Designing a minibinder against UDP-glycosyltransferase 83A1

The target is UDP-glycosyltransferase 83A1 from Mesangiospermae.

Target sequence: MSRPHLLVIPYPAQGHVMPLMELSHNLVDRGFKITFVNTEVTHKRVVASSSNMADYEEFIHLVSIPDGMQAGEDHNQHGKLIDSMLKVMPGHLENLIKKINESNSGHDRITCVIADEHLGWALEVAEKMSIPRAAFWPASTVLMALAFHIPKLIVDGIITAEGKVV

Starting binder: MKKIELTDEDPALGLFFNFKSGRAGKLILFLDSEKNLEASGMILKELAKNISKEDLEKLEKEVEEKYGKNKKIIKLFEIFKEYVLSQ

Modelled complex:
Amino acid sequence: MSRPHLLVIPYPAQGHVMPLMELSHNLVDRGFKITFVNTEVTHKRVVASSSNMADYEEFIHLVSIPDGMQAGEDHNQHGKLIDSMLKVMPGHLENLIKKINESNSGHDRITCVIADEHLGWALEVAEKMSIPRAAFWPASTVLMALAFHIPKLIVDGIITAEGKVV
Amino acid sequence: MKKIELTDEDPALGLFFNFKSGRAGKLILFLDSEKNLEASGMILKELAKNISKEDLEKLEKEVEEKYGKNKKIIKLFEIFKEYVLSQ
């Protein structure tokens, strides 16, 4: 069975990027291939702060797409950033996924999109393209919709932060 | 920003991650379509690929006892089990 290829996209704030990057490393340890999609601004920050780019190139592919903001604009104006992202990023994400799915004779096809809970537009792109989706909530506040739990088995043996590293 | 609207009637599986850095997060696997059920089962299989036959049997009994009347959860577990046994 081929390696599942996940496209992972965080909300572009450090409190969202870092937990999702940690999830991505945990998933790579369990046999996933990851394309980690950031805005161009966030991508530069991640690359600049990384001490081991070789790990990223082999199992986690760092990719950037524009957020539609102009150079020099204040990214701290969250309303303006959100409006710009909604305007331009869905098209960029769709084009990225098409490029990946058409590459390497289809061997790198995205099998699931994991998006930050704030990025409903990204989950909608996945649905438009008939690609399965999941959401990630990096905050301690939980809007819970747990109808089914195998967390005892998964958390105790596989999903915990230590994850039974062998 | 367009948040995902989730209700208690929309079954989903939440997987809690507690990272070594002290950060945490929850991965929500949606059960709302055949494709999402299949992807969720595949993700669970990779996360639980070391599960023993004994533990899989115990899990199966627990799932049937607690969630046996939820068709989507039972379907998810069947997909998960099929992936695990096909390894």

All structures and binding effects described here are predicted by computer, not measured.

Problem: What does L6W/L27E do to the starting design?

Solution: It ranks far worse, with no reliable pose. Binder L6 has no stable contact to lose, but binder L27 rests against target I114. Burying a charge there is a plausible cause, though the bulky tryptophan may contribute.

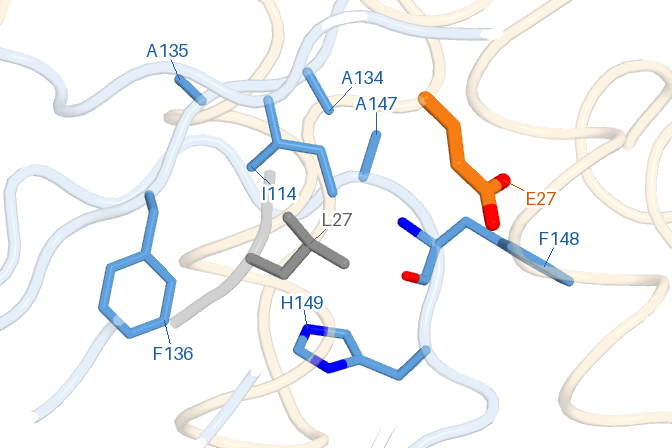
L27E overlaid on the starting pose near target I114 and F136, with the old side chain gray, the new one orange and target residues blue. The close-ups each come from a single predicted structure, whose polar contacts are dashed; the text goes by what most predictions agree on, which may be fewer bonds.

Problem: How does S21K/I73Y compare with the start?

Solution: Predicted binding is reduced. Binder S21 hydrogen-bonds to target E22, whereas lysine finds no lasting partner despite its complementary charge, and the pose shifts. Position 73 makes no steady contact either way, so the lost bond is the likelier explanation.

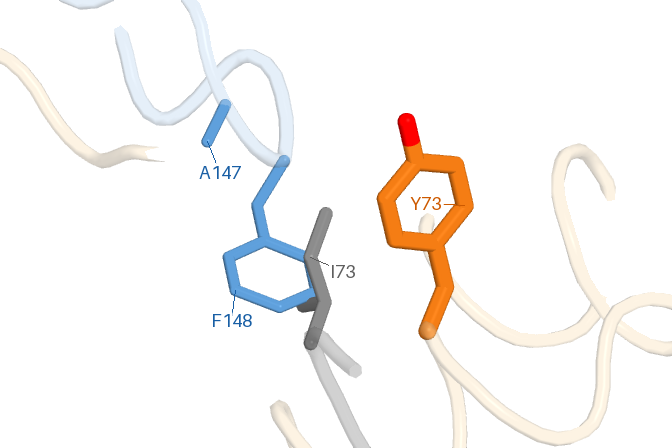
I73Y with target A147 and F148.

Problem: What happens with K26A/K35E?

Solution: The pair comes out ahead in the prediction and becomes the working design. Binder A26 keeps the backbone bond to target W137 and the contact with target M144, so lysine seems dispensable. Binder E35 loses a hydrogen bond to target S130. As the pose shifts, binder D8 and G14 gain backbone bonds to target H149 and P151. Neither mutation can be credited alone.

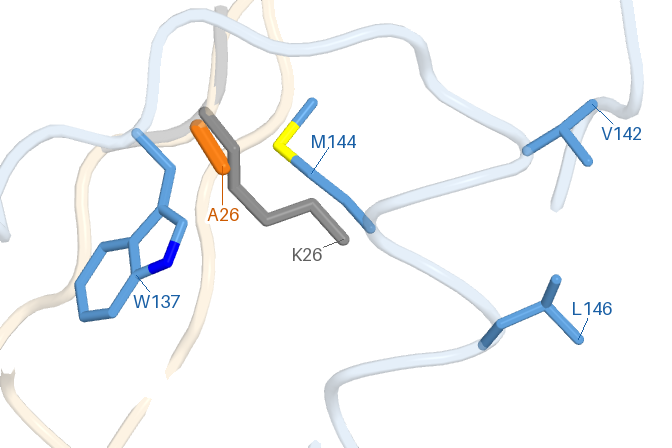
K26A with target W137 and M144.

Problem: How does the working design respond to A39H?

Solution: The predicted effect is strongly negative. Histidine adds target C112 to alanine's contact with target P132, but the binder moves and its K2 loses a salt bridge to target E124. The larger ring may be hard to accommodate in this design.

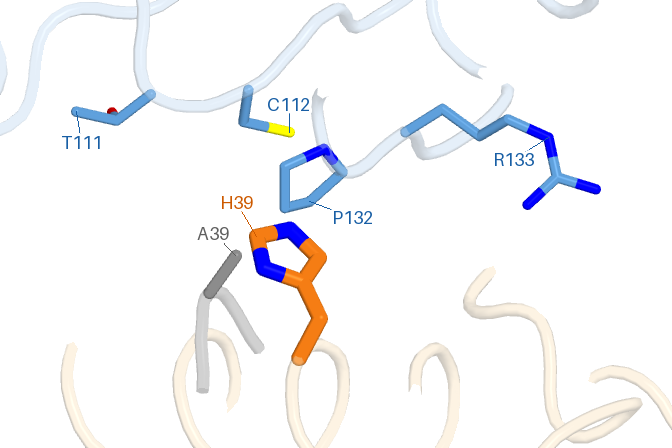
A39H with target C112 and P132.

Problem: What is the effect of N18I?

Solution: It is predicted to weaken binding greatly. Binder N18 only grazes target T141 and V155. Isoleucine gains a backbone bond to target A161, but the pose changes and the bond from binder D8 to target H149 disappears. This strand position may prefer a polar side chain.

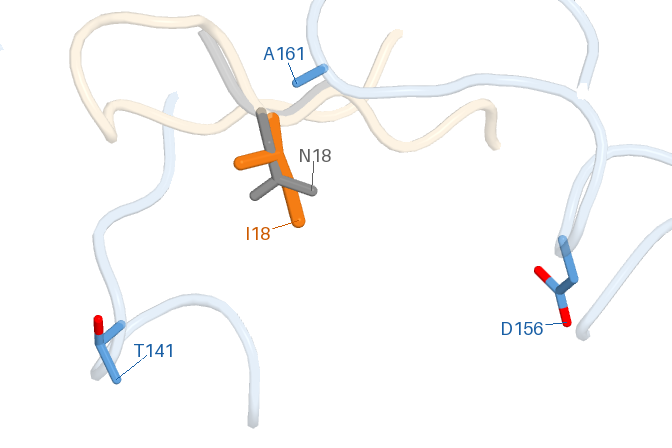
N18I with target T141, D156 and A161.

Problem: How does M42L fare?

Solution: It ranks worse. Leucine keeps methionine's contact with target P4 and adds target M1. However, the binder shifts, separating its L6 from target I150 and its L13 from target K152, which may outweigh the local gain.

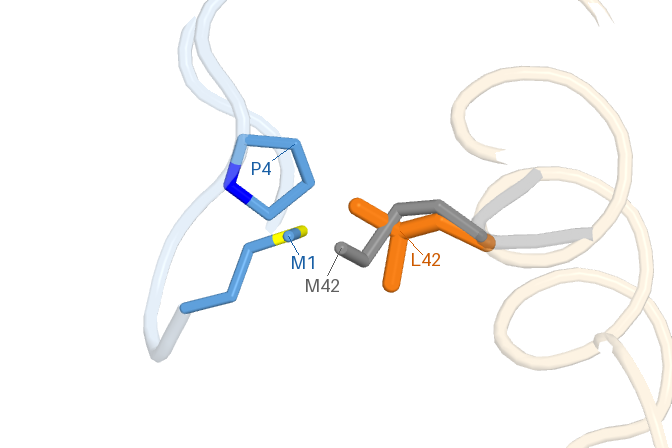
M42L with target M1 and P4.

Problem: What follows from A24P?

Solution: Predicted binding is sharply reduced. Binder A24 lightly brushes target P138, A139 and T141. Proline settles against target S140, and the shifted binder's M1 leaves target Y11 and I82. Proline's rigid backbone may suit this strand poorly in the current design.

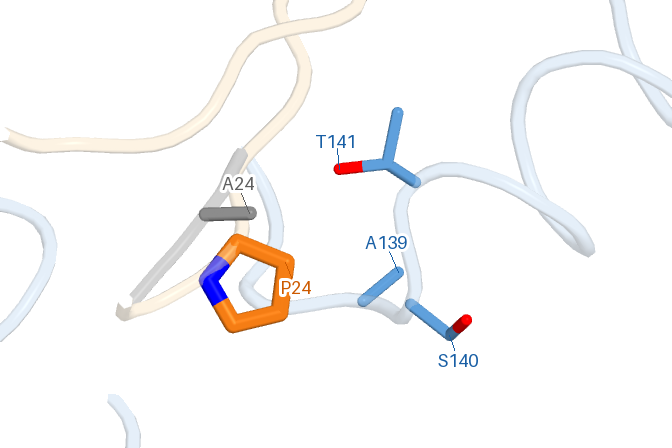
A24P with target A139, S140 and T141.

Problem: What does F16I do?

Solution: Predicted binding is improved, and the working design now carries K26A/K35E/F16I. Isoleucine gives up target M144 but retains the packing with target K152 and I154 and the backbone bonds to target L153 and V155. Beta-branched residues favor strands, which may support this pairing.

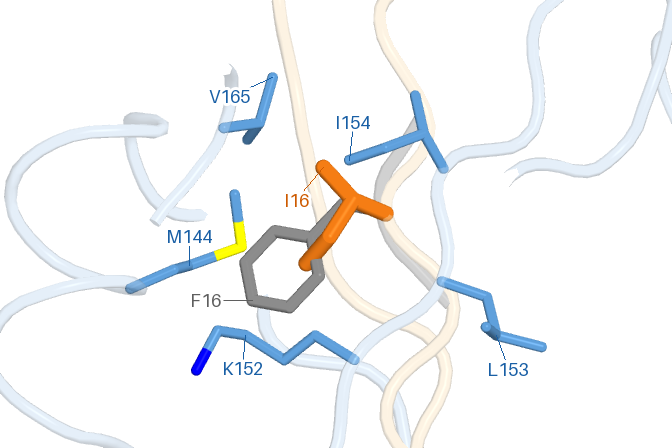
F16I with target M144, K152, L153 and I154.

Problem: With I16 in place, how does M42L perform?

Solution: It comes out behind in the prediction. Either side chain touches target P4, so the local contacts explain little. Elsewhere, binder E46 loses target P4 and binder I4 loses target G120.

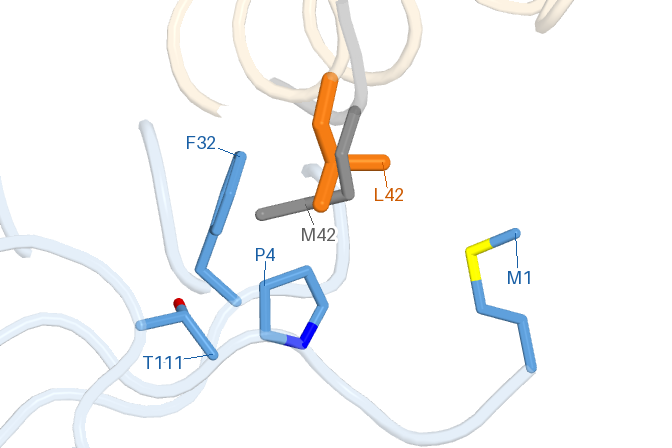
M42L with target P4 and F32.

Problem: Where does L27M/L59K rank?

Solution: It ranks far worse, and the pose moves. Binder position 27 trades target I114 for target L23. Binder L59 lies against target I159 and T160, while lysine holds no steady contact. Disturbed hydrophobic packing at either site could be responsible.

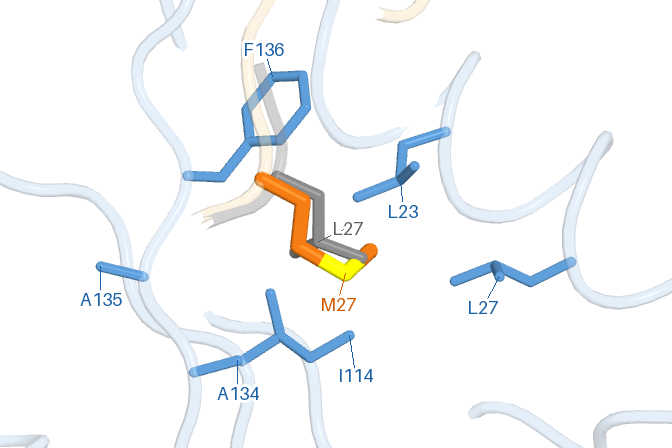
L27M with target L23 and I114.

Problem: What comes of combining N18I/A24P/A39H?

Solution: The predicted effect is strongly negative, and no dependable pose emerges. The mutations remove the hydrogen bond that binder N18 now makes to target T141, and replace small alanines beside target A139 and P132. Their individual shares cannot be separated.

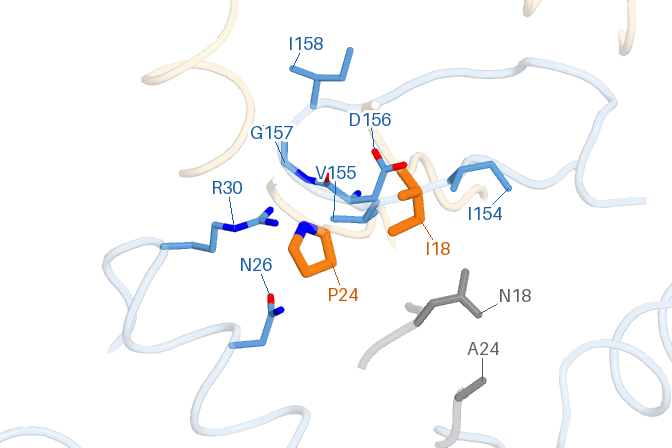
A24P and N18I overlaid on the working design's pose, with target I154, V155 and D156.

Problem: And what about A24P/A39H/M42L?

Solution: Predicted binding is essentially unchanged, so the working design stays. Binder P24 meets target A139 and S140, binder H39 adds a hydrogen bond to target T111, and binder L42 only skims target P4 and F32. Each ranks worse alone, so their effects appear to depend on the surrounding sequence.

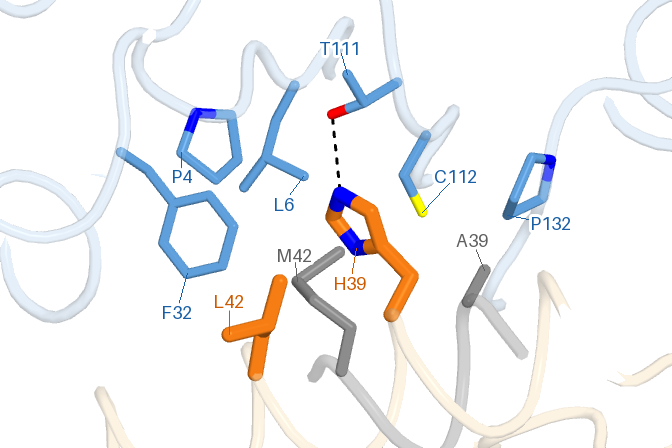
A39H and M42L with target P4, F32, T111 and P132.

Problem: How does A24S/M42L/I79E compare?

Solution: It is predicted to strengthen binding, and all three mutations join the working design. Binder S24 remains a light contact, like alanine, and position 79 has no stable target partner before or after. Binder L42 now nestles against target F32 as well as P4, and binder L27 gains target L23. Since M42L alone ranks worse, the benefit belongs to the combination.

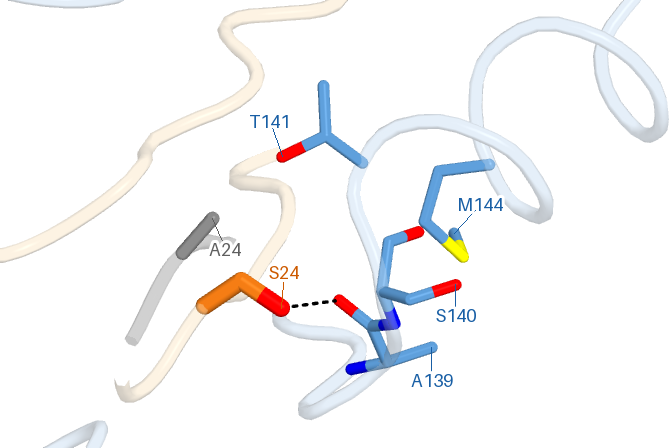
A24S with target A139, S140 and T141.

Problem: What does this round's F30L/V63I change?

Solution: The variant ranks worse. Binder F30 spans target L123, R133, A134 and A135, whereas leucine reaches only R133. Position 63 touches target P151 either way, so losing the broad aromatic ring is the more likely cause.

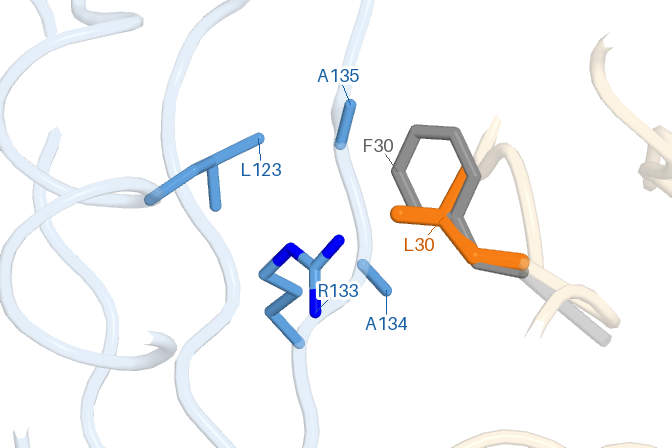
F30L with target L123, R133, A134 and A135.

Problem: What is the result of K2M/L15F?

Solution: Predicted binding is reduced. Binder M2 keeps the backbone bond to target G120 but loses lysine's packing and salt bridge with target E124. Binder F15 adds target V155 to leucine's contact with target L153, apparently too little to compensate.

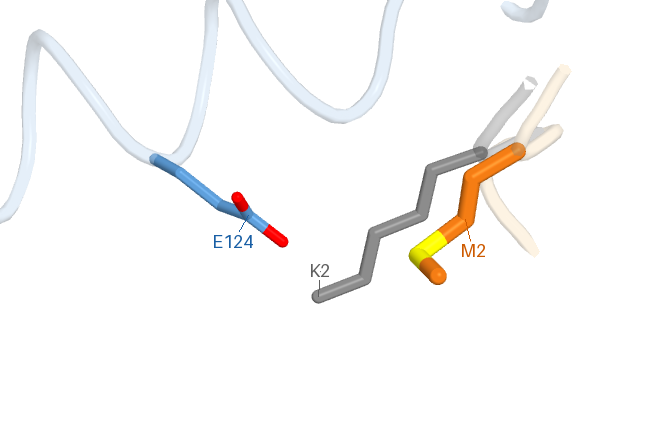
K2M with target E124.

The best design overall carries F16I/A24S/K26A/K35E/M42L/I79E. It ranks far better than the start, with a confidently predicted interface.

Final binder: MKKIELTDEDPALGLIFNFKSGRSGALILFLDSEENLEASGLILKELAKNISKEDLEKLEKEVEEKYGKNKKIIKLFEEFKEYVLSQ

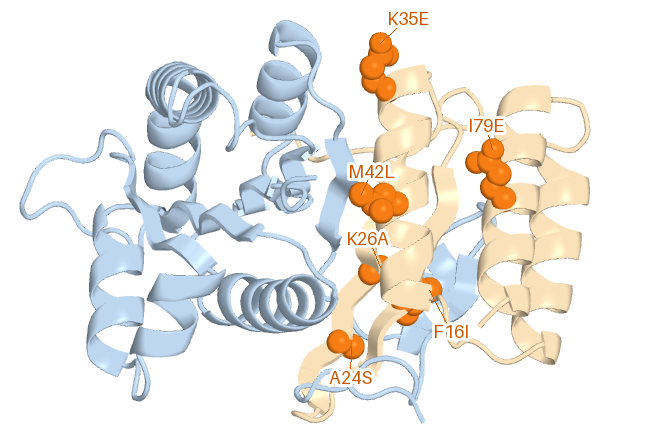
The final complex, with the target pale blue, the binder pale orange and side chains that differ from the start as orange spheres.

The predictions favor a binder that pairs its backbone with the target's: binder G14 and I16 along target P151 to V155, and binder A26 and I28 with target W137 and A135. Position 16 does better with isoleucine than phenylalanine, and alanine suffices at 26. Hydrophobic packing appears to want leucine at binder 27 against target I114, an aromatic ring at binder 30 over target L123 and A135, and leucine at binder 59, finally beside target P151.

Among polar contacts, the predictions favor keeping binder K2 for target E124, binder S21 for target E22, and asparagine at binder 18. Small residues are the safer choice at binder 24 and 39, while leucine at 42 appears in an improved design only alongside other mutations. Designs that put charges at hydrophobic contacts, remove these polar partners or shrink binder F30 come out behind, and an added local contact rarely pays when the whole pose shifts.